# Mutating a minibinder against queuine tRNA-ribosyltransferase

Target, queuine tRNA-ribosyltransferase from Nitrososphaeria: MYYQFLLKKLFVDPEQKIRSHVNFLFGKDVGALLPDNLEIEYSRKTGKVRSFSIDGCLIGTFRTDGGIALSILGASLFLKSKNFVQNTIVPIDDAIPFVSEGRSLFIKHISKCGKNIQCGSDVAILNRNNSVIAVGRSLFSYEYFSRIIDDVSDGEDGNSRHRGIGVKVREGIKSRTA

Starting minibinder, 78 residues: MEIIAFVKPKEKPGEYIVTFLLYDEEGERPKKAYAEADVVKEGGEYKIKFTIASNPELVEKYIDELKEAAKEVIKEVQ

Predicted structure:
């Protein structure tokens, strides 16, 4: 009975909604890293929150599926919480330059994957120094990636199961216009 | 199972948008869903139309609880 329904209610406040949604996607208390007085852009068509920024710099954009497309700055801010690490992916060293330039990350190049990641999750991609090098969407879950990582470690042939993109990169840290 | 609901009144009286964050810890792995509904309240009746569901199976499992949460948050803004 007690676990079938538990309602928590918040009054309509766009900043409280944004913080709760960030916690939902990215981990407990991650939304607390957002300062007060966010700059909120609203959709003219629907009146819903479209994006939020800090000091003129984009942090995140809401998608209609309930995801938040993070900027590199937004992911770097959230990485100050250890809880956000569970929405991060670390590639092998050889893949870092390509991902930093905005190329998507192949399944076979994933060395570490946060356990909060599900198919379609918004993720940050980190280098070995825990710095954000790209942001994007995972095409697979933590469970899927973990099985592949274990297979590669055991010397199994990964090509039959490891073909293709694992994370669709939207932005790399070096992909800015010249 | 936990539901967090947010209500936004529309410009037209009796019309609302309700967004839901649903956590389901039943089973081996926690599941979660985002949902959104348009609600029209007329004459004490609620017409609730879900417009978005990130995990439709989970939303369908708890559809009655989501509807009750929507009614409760709407009462709080009246």
């Amino acid at each position: 009975m007690y676990y079938q329904f538990l309602l928590k209610k918040l009054f309509v406040d766009p900043e409280q909604k944004i913080r709760s949604h960030v916690n939902f996607l990215f981990g407990k208390d991650v939304g607390a890293l957002l300062p007060d007085n966010l700059e909120i852009e609203y959709s003219r068509k629907t009146g819903k929150v479209r994006s939020f920024s800090i000091d003129g710099c984009l942090i995140g954009t809401f998608r209609t599926d309930g995801g938040i497309a993070l900027s590199i700055l937004g992911a770097s801010l959230f990485l100050k919480s250890k809880n956000f690490v569970q929405n991060t992916i670390v590639p092998i060293d050889d893949a870092i330059p390509f991902v930093s330039e905005g190329r998507s990350l192949f399944i076979k190049h994933i060395s570490k994957c946060g356990k909060n990641i599900q198919c379609g999750s918004d993720v940050a991609i980190l280098n070995r120094n825990n710095s954000v090098i790209a942001v994007g969407r995972s095409l697979f879950s933590y469970e899927y990636f973990s099985r592949i990582i274990d297979d590669v470690s055991d010397g199994e042939d990964g090509n039959s199961r490891h073909r293709g993109i694992g994370v669709k990169v939207r932005e790399g840290i070096k992909s800015r216009t010249a | 199972m936990e539901i967090i609901a947010f209500v936004k009144p529309k410009e037209k009286p009796g019309e609302y948008i309700v967004t839901f964050l649903l956590y389901d810890e039943e089973g081996e792995r926690p599941k979660k869903a985002y949902a959104e509904a348009d609600v029209v309240k007329e004459g004490g009746e609620y017409k609730i139309k879900f417009t978005i569901a990130s995990n439709p199976e989970l939303v369908e499992k708890y559809i009655d609880e989501l509807k009750e949460a929507a009614k409760e948050v709407i009462k709080e803004v009246q």

The binder's first strand initially paired with a target strand at Leu6 and Lys8, with the binder's helix packed alongside. The binder's sheet covered target Lys17, Ser20, His21 and Phe24 on a helix and reached target Lys48, Thr64 and Gly66.

All structures and binding outcomes here were computed, and none came from an assay. Each mutant was compared with the parent sequence, the best design up to that point. Residues belong to the binder unless labelled as the target's.

## 1. Positions 8, 61 and 76

Mutating lysine 8 to leucine, lysine 61 to glutamate and glutamate 76 to leucine greatly boosted predicted binding. Lys8 had only grazed the target, whereas Leu8 packed against target Gly47 and Lys48. On the helix, position 76 exchanged a salt bridge to target Lys9 for nonpolar contact with target Leu10 and Val12. Position 61 made no lasting contact.

The pose shifted, and Met1 formed backbone hydrogen bonds with target Phe5 and Leu7. The leucines may have favored this new strand pairing by burying nonpolar surface, though their effects were not separated. This mutant became the parent.

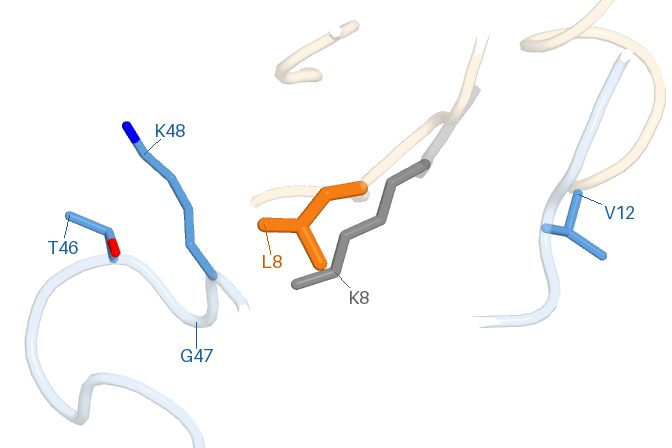
Lysine 8 (gray) to leucine (orange), with target Val12, Thr46, Gly47 and Lys48 in blue. Throughout, dashed lines are the polar contacts of just the one model drawn; only those that persist from model to model count as bonds in the text.

## 2. Positions 53 and 54

The mutant with alanine 53 to lysine and serine 54 to threonine was predicted to bind more tightly than the parent sequence. Position 53 stayed off the interface, and the loop residue Thr54 only brushed target Asp65, so the contacts did not explain the gain. Both mutations were carried forward.

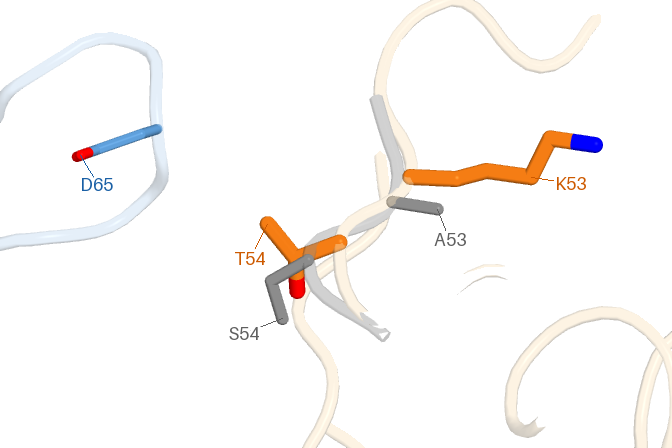
Serine 54 to threonine and alanine 53 to lysine, with target Asp65.

## 3. Positions 11, 17 and 23

Given glutamate 11 to lysine, isoleucine 17 to leucine and tyrosine 23 to leucine, the binder was expected to bind about as well as before. On the second strand, Leu17 still met target Lys48 and Leu23 still met target Phe24, suggesting that leucine supplied enough nonpolar surface at both sites. Position 11 lay outside the interface. The parent was retained.

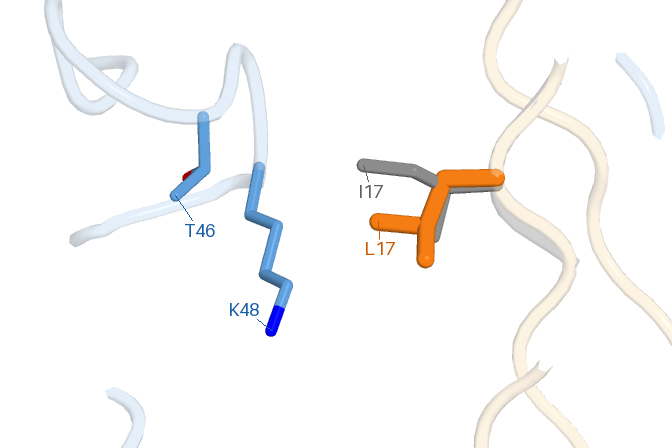
Isoleucine 17 to leucine, with target Thr46 and Lys48.

## 4. Positions 33, 36 and 68

Changing alanine 33 to serine, glutamate 36 to aspartate and glutamate 68 to aspartate left predicted binding essentially unaltered. Asp36, shorter but equally charged, preserved the third strand's salt bridge to target Lys48, while positions 33 and 68 remained marginal. None of these mutations was kept.

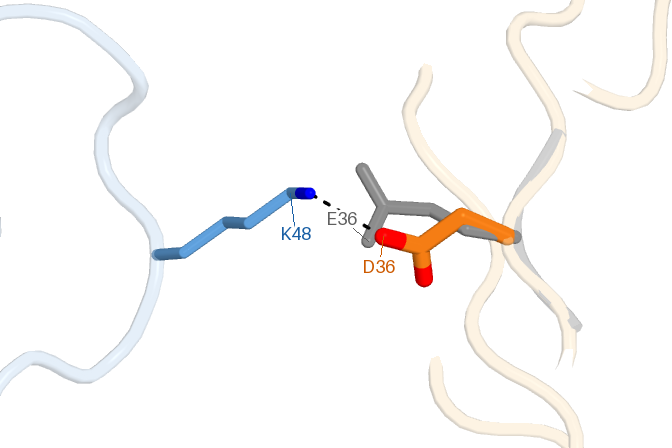
Glutamate 36 to aspartate, with target Lys48.

## 5. Positions 22, 34 and 76

With leucine 22 to histidine, tyrosine 34 to histidine and leucine 76 to lysine, the modelled complex was weaker than the parent's. His34 kept target His21 and Gly66 but traded target Asp65 for Phe24, which position 22 no longer grazed. Lys76 lost target Val12, and its charge may have suited that nonpolar patch poorly. The mutant was discarded.

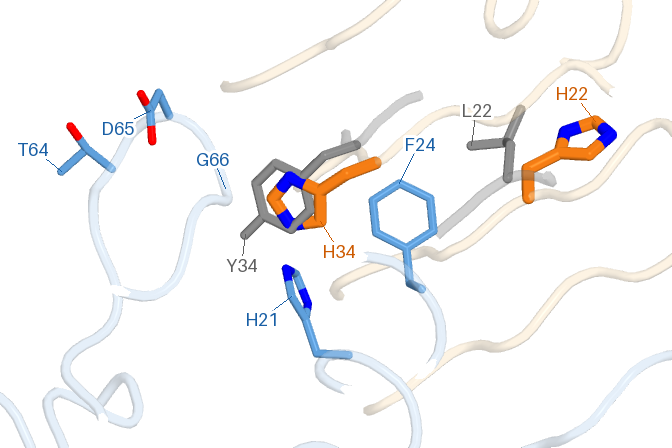
Tyrosine 34 to histidine and leucine 22 to histidine, with target His21, Phe24, Asp65 and Gly66.

## 6. Positions 17, 23 and 47

A binder given isoleucine 17 to leucine, tyrosine 23 to leucine and lysine 47 to aspartate was predicted to bind much like the parent. The leucines again preserved packing against target Lys48 and Phe24, and position 47 stayed clear of the target. A new hydrogen bond from the Pro30 backbone to target Gln118 brought no evident net benefit. The parent stood.

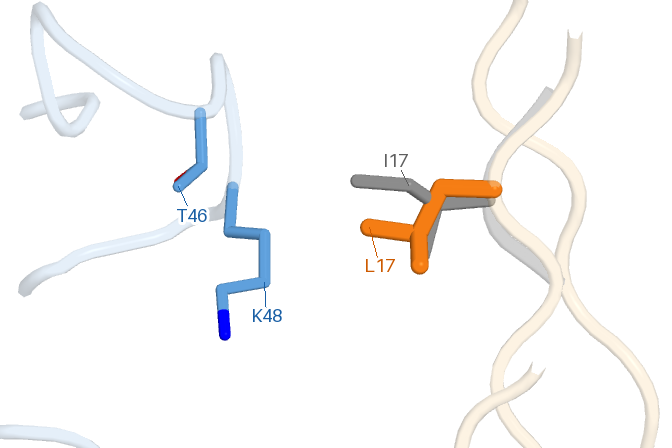
Isoleucine 17 to leucine, with target Thr46 and Lys48.

## 7. Positions 3, 8 and 34

Mutating isoleucine 3 to threonine, leucine 8 to lysine and tyrosine 34 to serine sharply reduced predicted binding, and the binder could not be placed reliably. In the parent, Ile3 had rested on target Leu6, Leu8 on target Gly47 and Lys48, and Tyr34 on target His21, Asp65 and Gly66. Smaller or more polar side chains at all three sites probably removed too much packing. The mutant was dropped.

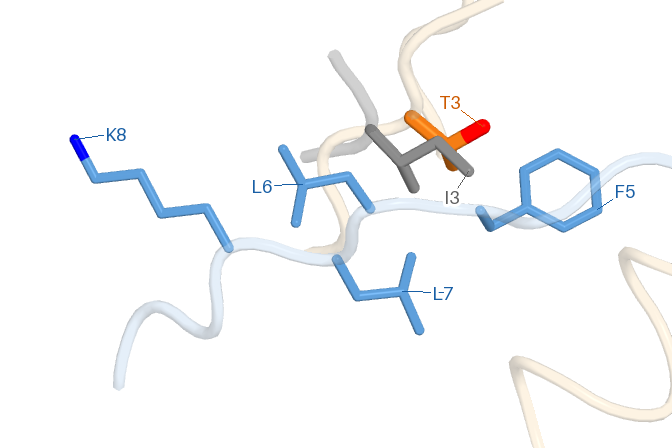
Isoleucine 3 to threonine, with target Phe5, Leu6, Leu7 and Lys8.

## 8. Positions 23, 44 and 66

The mutant with tyrosine 23 to leucine, glycine 44 to aspartate and leucine 66 to alanine formed a tighter predicted complex than the parent. Leu23 kept its contact with target Phe24, and neither other position engaged the target. Elsewhere, Thr54 settled against target Asp65 and Glu72 against target Lys8, while Glu36 lost packing against target Lys48.

Because Leu23 had appeared in two neutral mutants, an indirect effect of Asp44 or Ala66 was plausible but unproven. All three mutations entered the parent sequence.

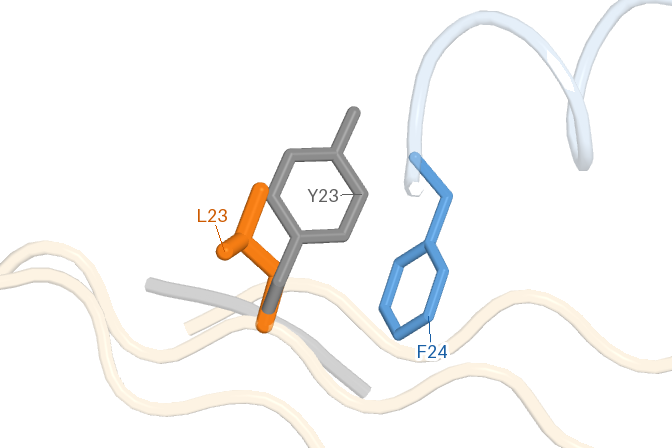
Tyrosine 23 to leucine, with target Phe24.

## 9. Positions 34 and 73

Given tyrosine 34 to phenylalanine and valine 73 to methionine, the binder was expected to bind far worse, and no dependable pose emerged. Phe34 lacked the hydroxyl of a residue that had lain against target His21, Asp65 and Gly66, while the longer Met73 may have crowded target Leu10, where valine had packed. Either could have been responsible, and neither was kept.

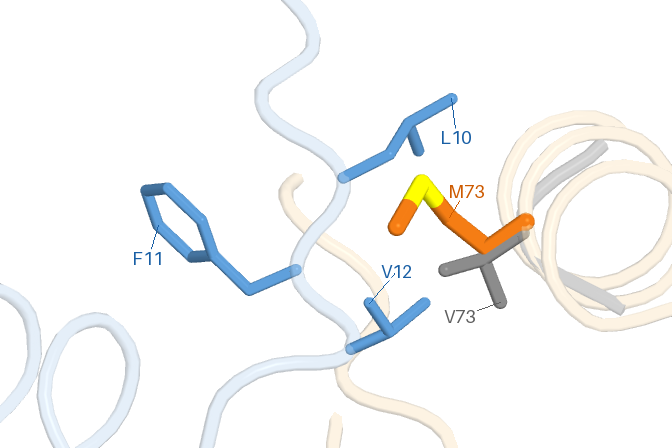
Valine 73 to methionine, overlaid on the parent's pose, with target Leu10, Phe11 and Val12.

## 10. Positions 8, 21 and 29

Changing leucine 8 to phenylalanine, leucine 21 to methionine and arginine 29 to histidine reduced predicted binding. Phe8 kept target Lys48 but moved from target Gly47 to Val49, and Met21 added target Ser20 to its contacts with target His21 and Phe24. The loop residue Arg29 had made a salt bridge to target Glu143 and a hydrogen bond to the backbone of target Lys115. The shorter, mostly neutral histidine made neither, a plausible source of the decline. The parent was retained.

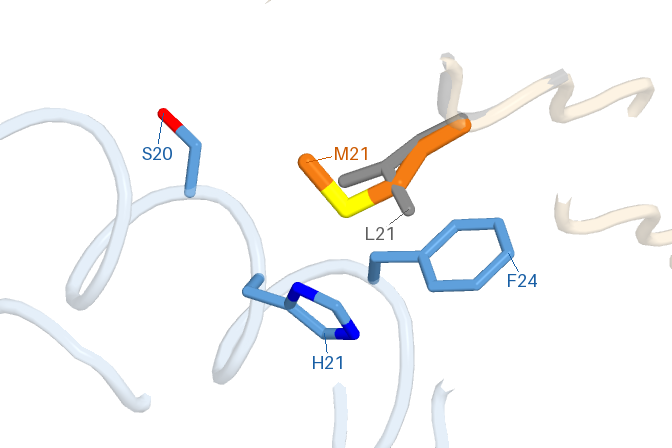
Leucine 21 to methionine, with target Ser20, His21 and Phe24.

## 11. Positions 6 and 76

With phenylalanine 6 to valine and leucine 76 to methionine, the modelled complex was much weaker than the parent's. Phe6 had spanned target Phe11, Val12, Pro14 and Lys17, of which the smaller valine reached only Phe11 and Lys17. Met76 also lost target Val12, so together the mutations probably left this nonpolar patch poorly covered. Both were rejected.

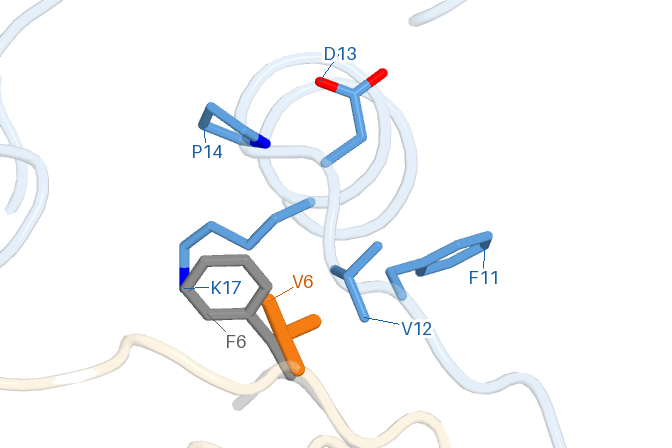
Phenylalanine 6 to valine, with target Phe11, Val12, Pro14 and Lys17.

## 12. Positions 8 and 72

A binder given leucine 8 to asparagine and glutamate 72 to glutamine was predicted to bind far more weakly. Asn8 still met target Gly47 and Lys48, but with a polar amide, which is costlier to bury. On the helix, neutral Gln72 lost the salt bridge to target Lys8. Both changes may have contributed, and neither was carried forward.

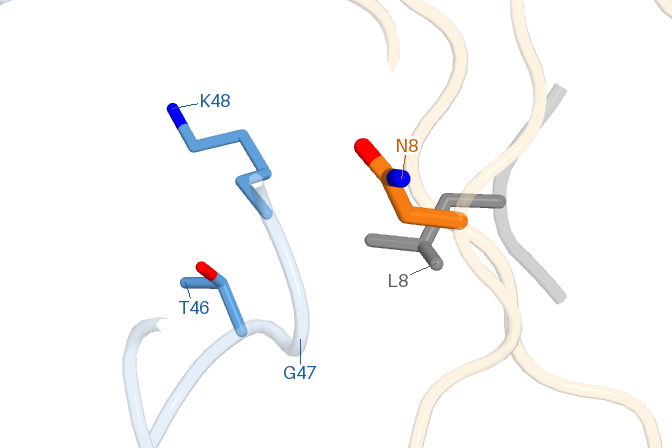
Leucine 8 to asparagine, with target Thr46, Gly47 and Lys48.

## 13. Positions 3, 5 and 65

Mutating isoleucine 3 to leucine, alanine 5 to isoleucine and glutamate 65 to asparagine greatly reduced computed binding. Position 3 lost its backbone hydrogen bonds to target Leu7 and Lys9, position 5 lost its bond to target Phe11, and position 65 left target Leu6. Leucine's weaker strand preference or the added bulk at position 5 may have loosened the strand pairing. The mutant was discarded.

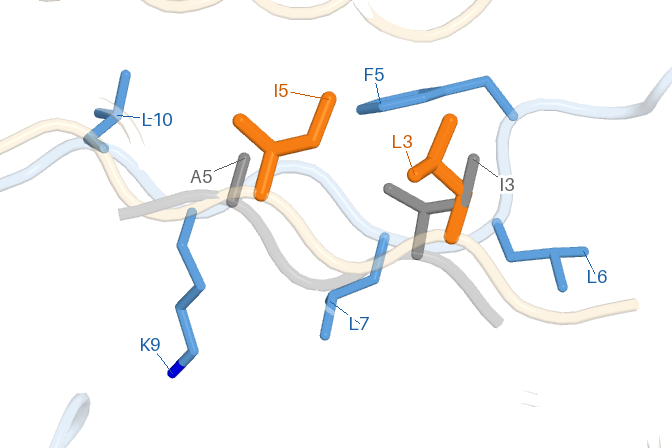
Isoleucine 3 to leucine and alanine 5 to isoleucine, with target Leu6, Leu7, Lys9 and Leu10.

## 14. Positions 2, 7 and 76

The mutant with glutamate 2 to arginine, valine 7 to alanine and leucine 76 to tyrosine was predicted to bind much less tightly than the parent. Arg2 replaced a salt bridge to target Lys9 with a nearby positive charge, which was probably repulsive. Ala7 kept its backbone bond to target Phe11 but no longer reached target Val12, while Tyr76 still covered target Leu10 and Val12. The parent stood.

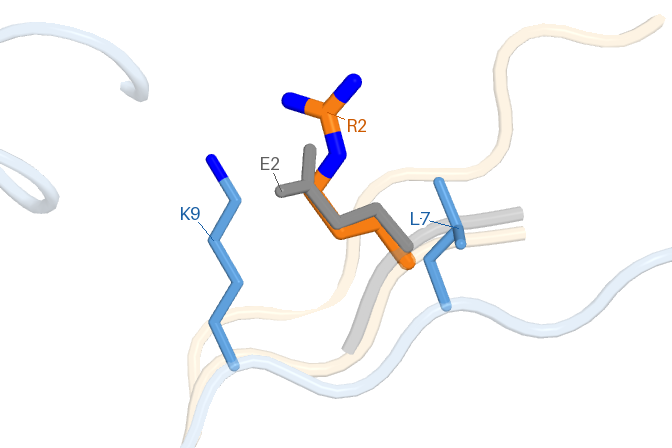
Glutamate 2 to arginine, with target Leu7 and Lys9.

## 15. Positions 11 and 54

Given glutamate 11 to lysine and threonine 54 to serine, the binder was expected to bind about the same. Position 11 again made no lasting contact, and Ser54, lacking threonine's methyl group, only skimmed target Asp65. Packing there therefore seemed to matter little. The parent was retained.

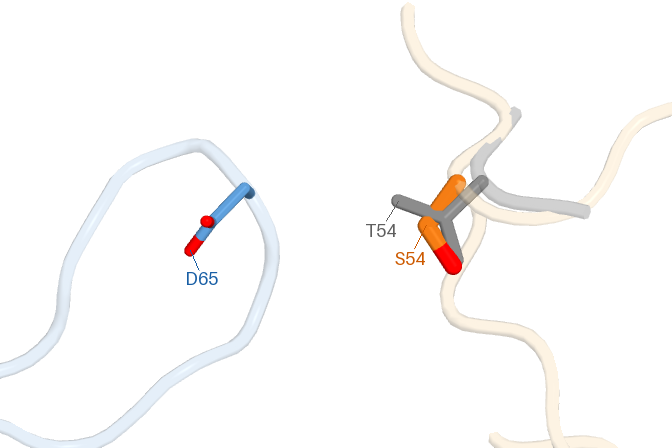
Threonine 54 to serine, with target Asp65.

## 16. Positions 6, 54 and 76

Changing phenylalanine 6 to valine, threonine 54 to serine and leucine 76 to glutamate severely reduced predicted binding and left no reliable pose. Since Ser54 had just been tolerated, the likelier causes were the missing ring at position 6 and the charge placed where Leu76 had covered target Leu10 and Val12. The mutant was dropped.

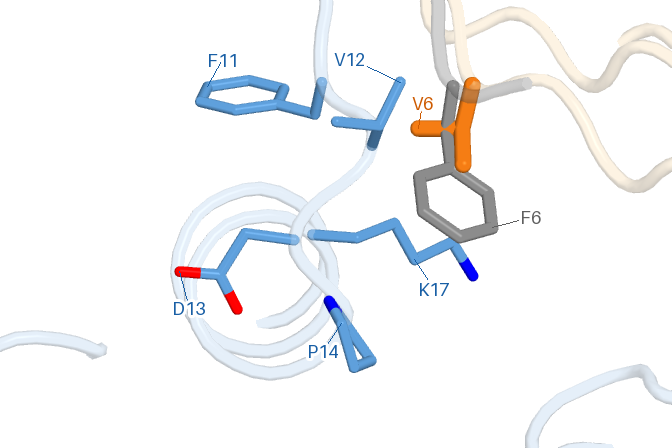
Phenylalanine 6 to valine, with target Phe11, Val12, Pro14 and Lys17.

## The final design and the target's preferences

Mutant 8 was the best design overall, with far better predicted binding than the start. It combined Leu8, Glu61 and Leu76 from mutant 1, Lys53 and Thr54 from mutant 2, and its own Leu23, Asp44 and Ala66.

Final sequence: MEIIAFVLPKEKPGEYIVTFLLLDEEGERPKKAYAEADVVKEGDEYKIKFTIKTNPELVEEYIDEAKEAAKEVIKLVQ

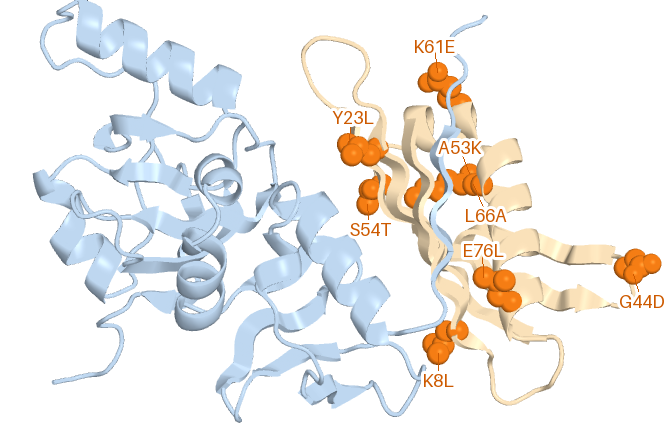
The final complex, with the target pale blue, the binder pale orange and side chains that differ from the start as orange spheres.

Because mutations were made in groups, the role of each position remained an inference. The predictions favored a strand whose backbone, at Met1, Ile3, Ala5 and Val7, paired with target Phe5, Leu7, Lys9 and Phe11. Around it they favored nonpolar side chains: a large ring at position 6, leucine at position 8 against target Gly47 and Lys48, and Val7, Val73 and Leu76 over target Leu10 and Val12. Leu21, Leu23 and Tyr34 covered the target helix, while Glu2, Glu72, Glu36 and Arg29 complemented the charges of target Lys9, Lys8, Lys48 and Glu143, respectively.

The predictions tolerated leucine at positions 17 and 23, aspartate at 36 and serine at 54. They disfavored mutants that put polar or charged residues at position 8 or 76, shrank Phe6, replaced Tyr34, removed the complementary charge at position 2, 29 or 72, or disturbed the strand pairing.